Side-chain swaps in an antibody Fv designed against LldR

The target was LldR, a DNA-binding transcriptional repressor from Hyphomicrobiales, possibly represented here by a single domain. The site was a mostly helical surface with a few loop residues, rich in acidic side chains but also bearing arginines and small nonpolar groups.

Target sequence: MLIEGEMAYLAAERWAPDDMARLETALANMSREEDELGTVDEDLAFRAAIVAASHNKMGIAVYASKMPSIRIGMNMQRGVYKLLPKSRKPQGLKEHRAILDLIRDRKAAEVRDAIYNHISYFHSDLRRYG

Starting Fv: VH: EVQLVQSGRGLVRPGGSLRLSCAASGFDFRYANMSWVRQGPGMGLEWVSTIRSLSGRIYYVDSVKGRFTISRDNSKDTLFLHMTSLRAEDTAVYYCAKESNNPDSAGTFGSWGQGTLVTVSS VL: DIVMTQSPSTLSASVGDRVTITCRASQSIKSYLAWYQQKPGKAPKLLMYKASNLETGVPSRFSGSGSGTEFTLTISSLQTDDFATYYCQKQRKRYITFGPGTKVEIK

Predicted starting complex, target first:
Amino acid sequence: MLIEGEMAYLAAERWAPDDMARLETALANMSREEDELGTVDEDLAFRAAIVAASHNKMGIAVYASKMPSIRIGMNMQRGVYKLLPKSRKPQGLKEHRAILDLIRDRKAAEVRDAIYNHISYFHSDLRRYG
Amino acid sequence: EVQLVQSGRGLVRPGGSLRLSCAASGFDFRYANMSWVRQGPGMGLEWVSTIRSLSGRIYYVDSVKGRFTISRDNSKDTLFLHMTSLRAEDTAVYYCAKESNNPDSAGTFGSWGQGTLVTVSS
Amino acid sequence: DIVMTQSPSTLSASVGDRVTITCRASQSIKSYLAWYQQKPGKAPKLLMYKASNLETGVPSRFSGSGSGTEFTLTISSLQTDDFATYYCQKQRKRYITFGPGTKVEIK
Repeated sequence: MLIEGEMAYLAAERWAPDDMARLETALANMSREEDELGTVDEDLAFRAAIVAASHNKMGIAVYASKMPSIRIGMNMQRGVYKLLPKSRKPQGLKEHRAILDLIRDRKAAEVRDAIYNHISYFHSDLRRYG
Repeated sequence: EVQLVQSGRGLVRPGGSLRLSCAASGFDFRYANMSWVRQGPGMGLEWVSTIRSLSGRIYYVDSVKGRFTISRDNSKDTLFLHMTSLRAEDTAVYYCAKESNNPDSAGTFGSWGQGTLVTVSS
Repeated sequence: DIVMTQSPSTLSASVGDRVTITCRASQSIKSYLAWYQQKPGKAPKLLMYKASNLETGVPSRFSGSGSGTEFTLTISSLQTDDFATYYCQKQRKRYITFGPGTKVEIK
């Protein structure tokens, strides 16, 4: 389910200055990371900042309840990325920056589509390599 | 205006303990990555520790692991460094520093405290 | 472990001179390098980030270049306010590393 895409849509529509400050901080924290374990924590902080910026109480609650499963999925995804050729590895920081820019510019439909395409790309690679 | 006001100097014998504080104002402390950077007499800068916002991850330079504890109190906008098992080589000016929130300048320190001299001497 | 070095360790110059300071990393850090200025008894001041971006409020006579493993800080026309020690710093990674410093002294 693409709850993250819908939350990003709402975040683009609803973010307030405090939400943008949190989002920018989370991206900055990811920009420092080379450690894959630290990158999971910082990536989760970025995703949580998007969900919080949606100001959708149900979406926030659902995302919080799924956090353990999301963390497991992200760790598995990193295991798959280690097996990929370098040219096929995701450019996580570039993708996250693009997502933040779309939210900042209030491009709600575009950011939802960008997140959906990110998930679809991972799914395609899993079938190919896995 | 960003301000970082540090605790006063400390004189400690080897093996002793000391707690440094750094009171912050002029920014949202909740979202700031905070660090300690030290400078020995006549020496260059050495990063000591960072506590990140949001995730709360903590990092130390190897030479202080197990002896120093960084912490923060977001309700009082205050950063701490609790130092134990102090050695002569820990003698330095200790700066608290605020990391940039801008992703392009991530990992840089745009705001610094005035410094706290810590002297470890018999 | 990325080791940062700087050259020269000390540089003597006159007001008006063009000054260049070099920083080297033991491994590629792409463009993620910052420069700081420090005067005696004062905290460091951030000058530049991401190799070539000038921090707000820093005079335009300061410029930076480089990528990968070699970086330079240039002061196009040295002023009296510029006599100080300059440090490079690796921006990325969980661990922060500073260069050993370059002292710019009056000739």

Nothing was measured, and all structures and outcomes came from computational prediction. Numbering runs sequentially along each chain, with no antibody scheme applied. Binder residues are marked VH or VL, and unmarked residues belong to the target. Each candidate was made from, and compared with, the best design so far, called the parent.

The first candidate, VH p.Arg52Ser with VL p.Arg92Lys, was predicted to reduce affinity greatly and was dropped. In the parent, VH Arg52 in CDR-H2 formed salt bridges with Glu33 and Glu42, while VL Arg92 in CDR-L3 hydrogen-bonded to the Ser31 backbone. Both lay against Arg32. The variant could not be placed reliably on the target, and neither swap could be blamed alone.

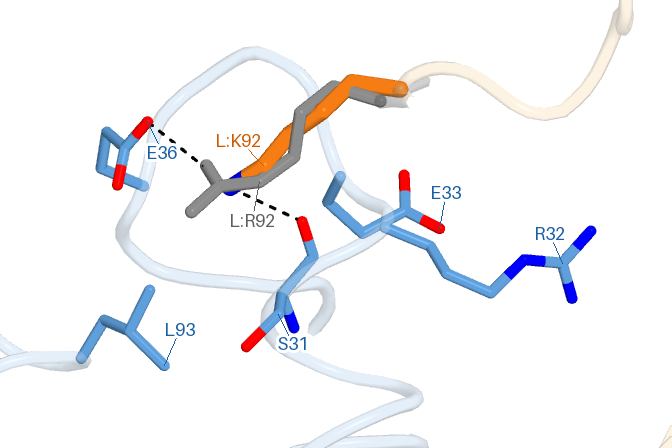
VL p.Arg92Lys near Ser31, Arg32 and Glu33, with the old side chain gray, the new one orange and target residues blue. Here and below, any dashes link polar atoms that lie close in one sampled model; some don't hold up in repeat predictions, and the text doesn't count them.

Against the parent, VH p.Arg57Phe came out far worse in predicted binding and was discarded. This CDR-H2 arginine had rested on Asp41 and paired with its charge. No trustworthy complex emerged with phenylalanine, which suggested that an uncharged ring was a poor partner for this acidic patch.

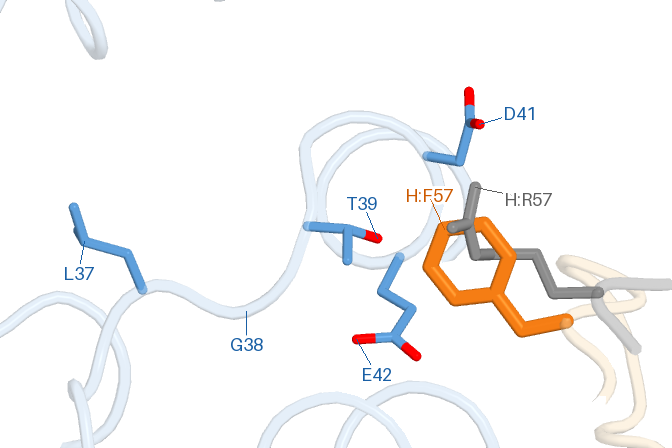
VH p.Arg57Phe beside Thr39, Asp41 and Glu42.

With VH p.Ser53Asp and VL p.Arg92Val, affinity was expected to fall steeply, so the parent stayed. VH Ser53 in CDR-H2 had only grazed Thr25 and Asn29. A new carboxylate near an acidic surface may have hurt, as may losing the VL arginine's hydrogen bond to Ser31, but the modelled arrangement was too uncertain to tell.

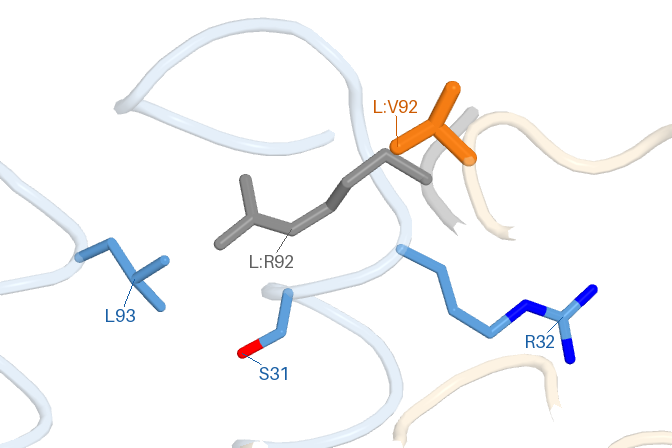
VL p.Arg92Val with Ser31, Arg32 and Leu93.

For VH p.Pro103Val with VL p.Ile96Leu, the computed consequence for complex formation was a gain, and this candidate became the parent. In CDR-H3, valine lay against Leu27 and Ala28 as proline had. In CDR-L3, leucine settled against Arg32, which isoleucine had scarcely reached. VH Ser53 also gained a backbone hydrogen bond to Asn29. Closer packing or a loop freed from proline's constraint could have helped, and this candidate did not separate the two.

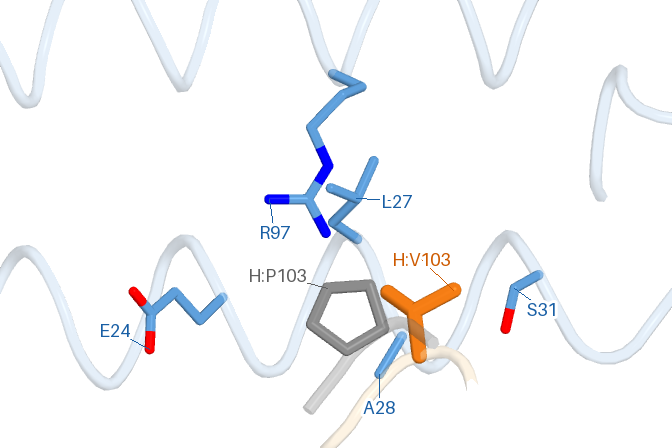
VH p.Pro103Val near Glu24, Leu27 and Ala28.

The VH p.Gly107Ala variant was predicted to be affinity-reducing and was not kept. The added methyl group in CDR-H3 turned a marginal touch on Arg32 into packing. Although a few contacts formed elsewhere, CDR-H1 loosened: VH Arg30 lost its salt bridge to Asp18, and VH Tyr31 lost its hydrogen bond to Asp18 and its contact with Ala21. The extra bulk may have shifted how the Fv sat.

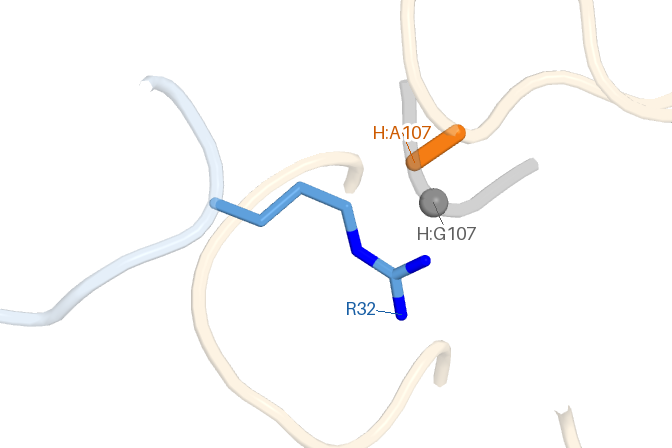
VH p.Gly107Ala next to Arg32.

Compared with the parent, VH p.Ser55Thr was modelled as binding better and was carried forward. Threonine preserved this CDR-H2 position's hydrogen bond to Glu42 and added packing against Asp41 and Glu42, so its methyl group probably filled useful space. Nearby, VH Leu54 reached Ala45 and VH Arg57 gained a salt bridge to Glu42, while VH Tyr31 rearranged its contacts and VH Ser53 lost a hydrogen bond to Asn29.

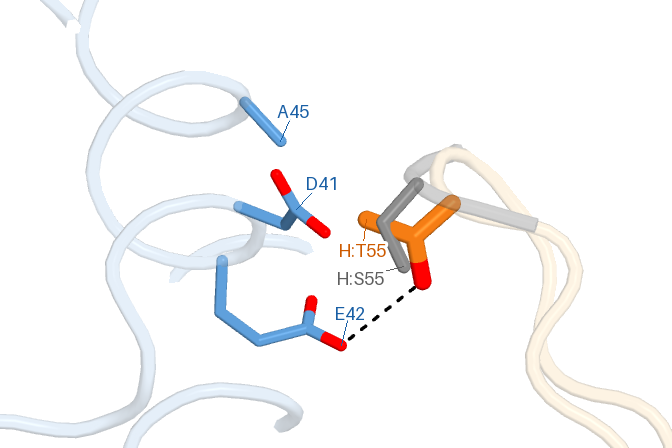
VH p.Ser55Thr with Asp41, Glu42 and Ala45.

With VH p.Asn101Arg in CDR-H3, affinity was expected to hold steady, and the parent was retained. Asparagine had leaned on Thr25, whereas the longer arginine also reached Ala21 and formed a salt bridge with Glu24. Those additions may have been offset elsewhere, since VH Val103 left Ala28 and VL Lys93 lost its salt bridge to Glu34.

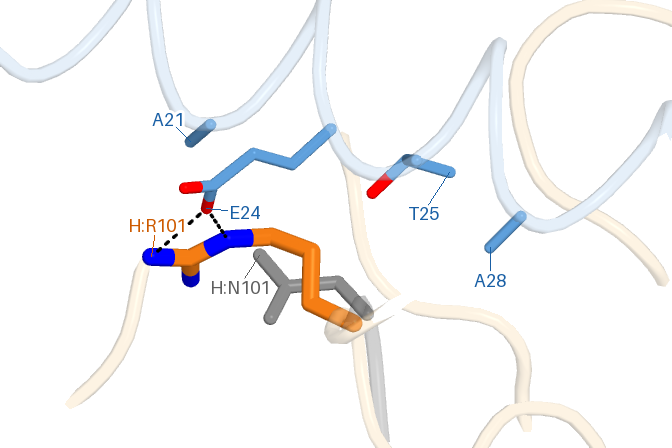
VH p.Asn101Arg alongside Ala21, Glu24 and Thr25.

VH p.Ser53Ala with VH p.Leu54Thr made no appreciable difference to predicted complex formation and was not adopted. Alanine brushed Thr25 and Asn29 as serine had. Leucine's packing against Thr25, Ala26 and Ala45 gave way to glancing contacts from the smaller threonine. The contacts did not explain why that loss cost so little.

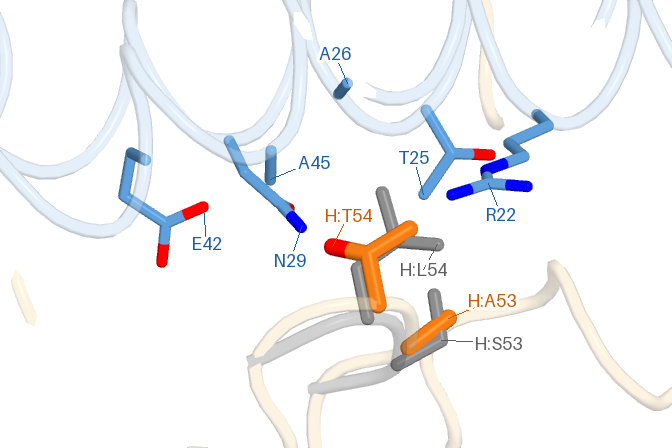
VH p.Ser53Ala and VH p.Leu54Thr near Thr25, Ala26, Asn29 and Ala45.

The VH p.Tyr59His variant was computed to be affinity-neutral, leaving the parent in place. This CDR-H2 tyrosine had only skimmed Glu33, and histidine made no lasting target contact, consistent with a peripheral position. VH Tyr31 lost contact with Ala21 and VH Arg57 lost its salt bridge to Asp41, without evident penalty.

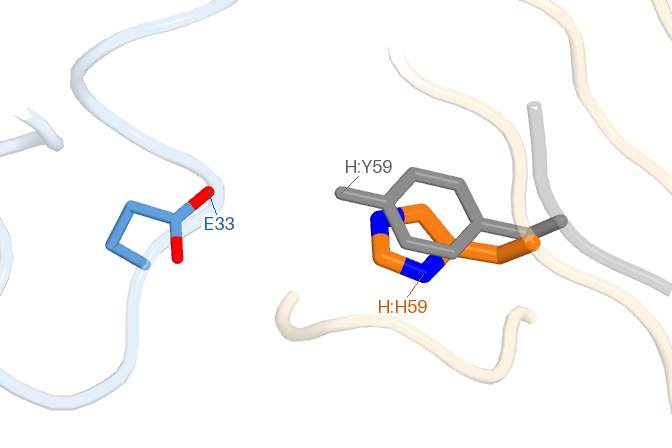
VH p.Tyr59His and Glu33.

Relative to the parent, VH p.Tyr31Arg with VH p.Asn33Thr was predicted to bind worse and was set aside. In CDR-H1, tyrosine had covered Ala21 and Arg22 and made a backbone hydrogen bond to Thr25, but arginine kept only Ala21. Threonine lost asparagine's hydrogen bond to Asn29. Contacts elsewhere were both gained and lost. Repulsion from Arg22 and threonine's shorter reach were each plausible causes.

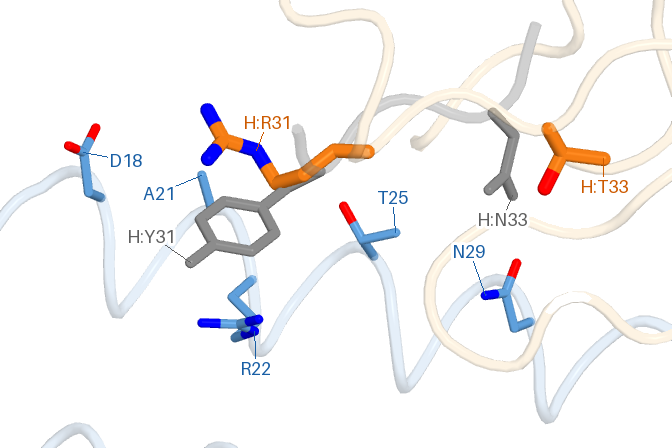
VH p.Tyr31Arg and VH p.Asn33Thr facing Ala21, Arg22, Thr25 and Asn29.

Once the binder carried VH p.Asp28Ser and VH p.Arg57Lys, its affinity was expected to rise, and both swaps passed into the new parent. In CDR-H1, serine replaced a negative charge close to Asp18 with a hydrogen bond to it, although VH Arg30 lost its salt bridge there. Lysine kept the bridge to Glu42 and traded the one to Asp41 for a hydrogen bond to Thr39. VH Asn101 also reached Glu24. Relief of repulsion was a plausible contributor, but neither swap was tested alone.

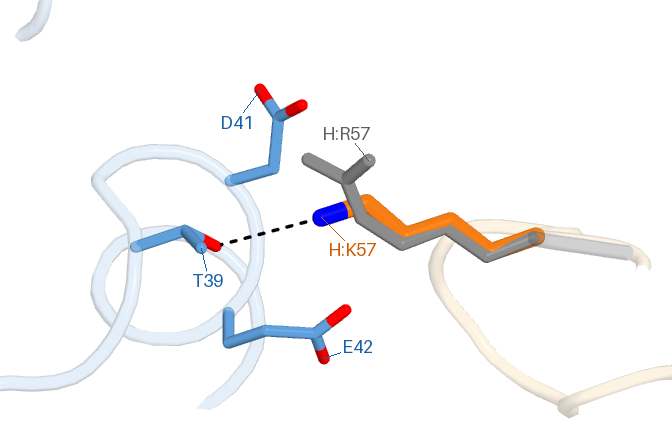
VH p.Arg57Lys beside Thr39, Asp41 and Glu42.

For VH p.Arg52Trp with VL p.Arg92Gly, the modelled effect on complex formation was negligible, and the parent stood. Tryptophan gave up the salt bridges to Glu33 and Glu42, but lay against Asn29, Arg32 and Glu42 and removed a positive charge from beside Arg32. Glycine lost the hold on Ser31 and hardly met Arg32. Aromatic packing and reduced repulsion may have balanced these losses, so neither arginine appeared indispensable in this parent.

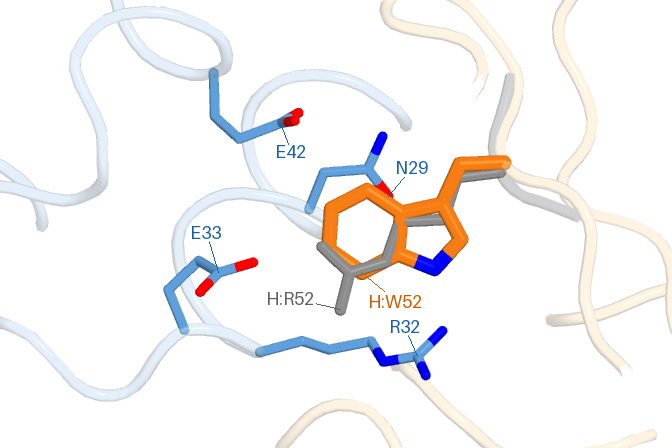
VH p.Arg52Trp among Asn29, Arg32, Glu33 and Glu42.

The candidate combining VH p.Asn101Lys and VL p.Lys93Met was predicted to lower affinity and was rejected. The new VH lysine formed a salt bridge with Glu24 but left Thr25. In CDR-L3, methionine preserved the backbone hydrogen bonds to Arg32 and the packing against Glu34, but could not pair with that glutamate's charge. The same bridge had vanished in the neutral VH p.Asn101Arg candidate, so its loss may not have been the whole cause.

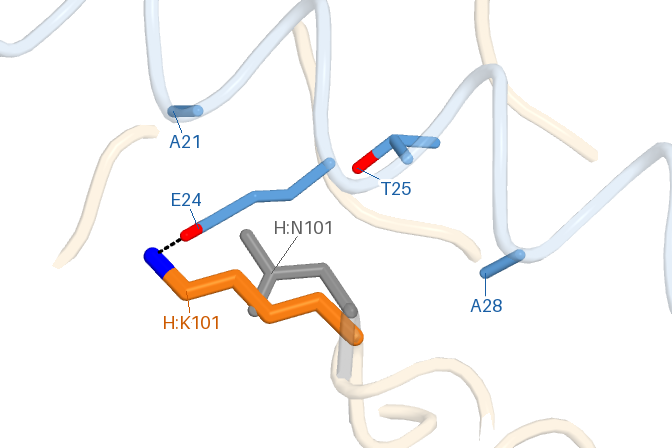
VH p.Asn101Lys near Ala21, Glu24 and Thr25.

Set against the parent, the reversion VL p.Leu96Ile was about equivalent in predicted binding, and leucine stayed. Isoleucine drew back from Arg32, and VL Arg92 and VL Lys93 each lost a contact with it, while VL Arg94 gained a salt bridge to Glu33. This hinted that VH p.Pro103Val had mattered more in the earlier pair, though the background had since changed.

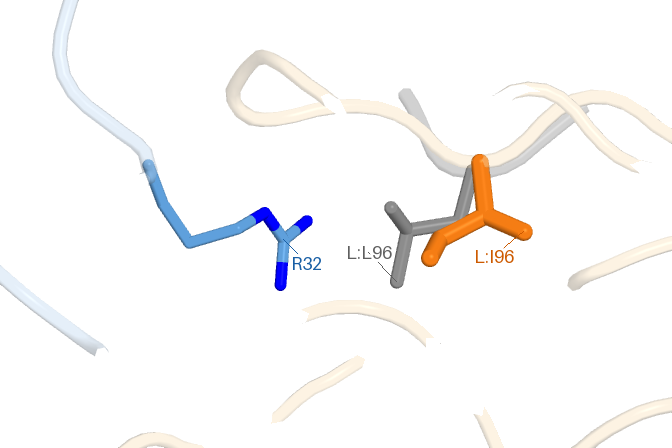
VL p.Leu96Ile next to Arg32.

The best design overall carried VH p.Asp28Ser, VH p.Ser55Thr, VH p.Arg57Lys, VH p.Pro103Val and VL p.Ile96Leu. It was predicted to bind far better than the starting Fv, with a confidently modelled interface.

Final Fv: VH: EVQLVQSGRGLVRPGGSLRLSCAASGFSFRYANMSWVRQGPGMGLEWVSTIRSLTGKIYYVDSVKGRFTISRDNSKDTLFLHMTSLRAEDTAVYYCAKESNNVDSAGTFGSWGQGTLVTVSS VL: DIVMTQSPSTLSASVGDRVTITCRASQSIKSYLAWYQQKPGKAPKLLMYKASNLETGVPSRFSGSGSGTEFTLTISSLQTDDFATYYCQKQRKRYLTFGPGTKVEIK

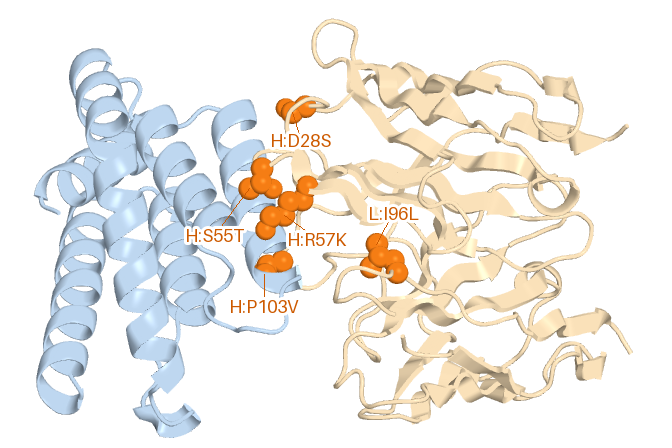
The whole final complex, with LldR pale blue, the Fv pale orange and side chains that differ from the start as orange spheres.

The predictions favored a binder that met the acidic Asp41 and Glu42 patch with threonine at VH 55 and a positive side chain at VH 57. Along the helix from Asp18 to Asn29, they favored a design with a small neutral hydrogen-bonding residue at VH 28, tyrosine at VH 31, asparagine at VH 33 and nonpolar valine at VH 103, although all four were tested only in pairs. VH Glu99 and VH Asp104, never varied, supplied negative charges for Arg32 and Arg97, while VL Lys93 held Arg32 through its backbone and Glu34 through its charge.

VH 52 accepted a large side chain, either arginine or tryptophan, and VH 54, VH 59 and VL 96 tolerated the alternatives tried. A positive charge at VH 101 brought no net benefit. The predictions disfavored phenylalanine at VH 57 and even one extra methyl group at VH 107, along with the pairs that put serine at VH 52, aspartate at VH 53, arginine at VH 31 or methionine at VL 93.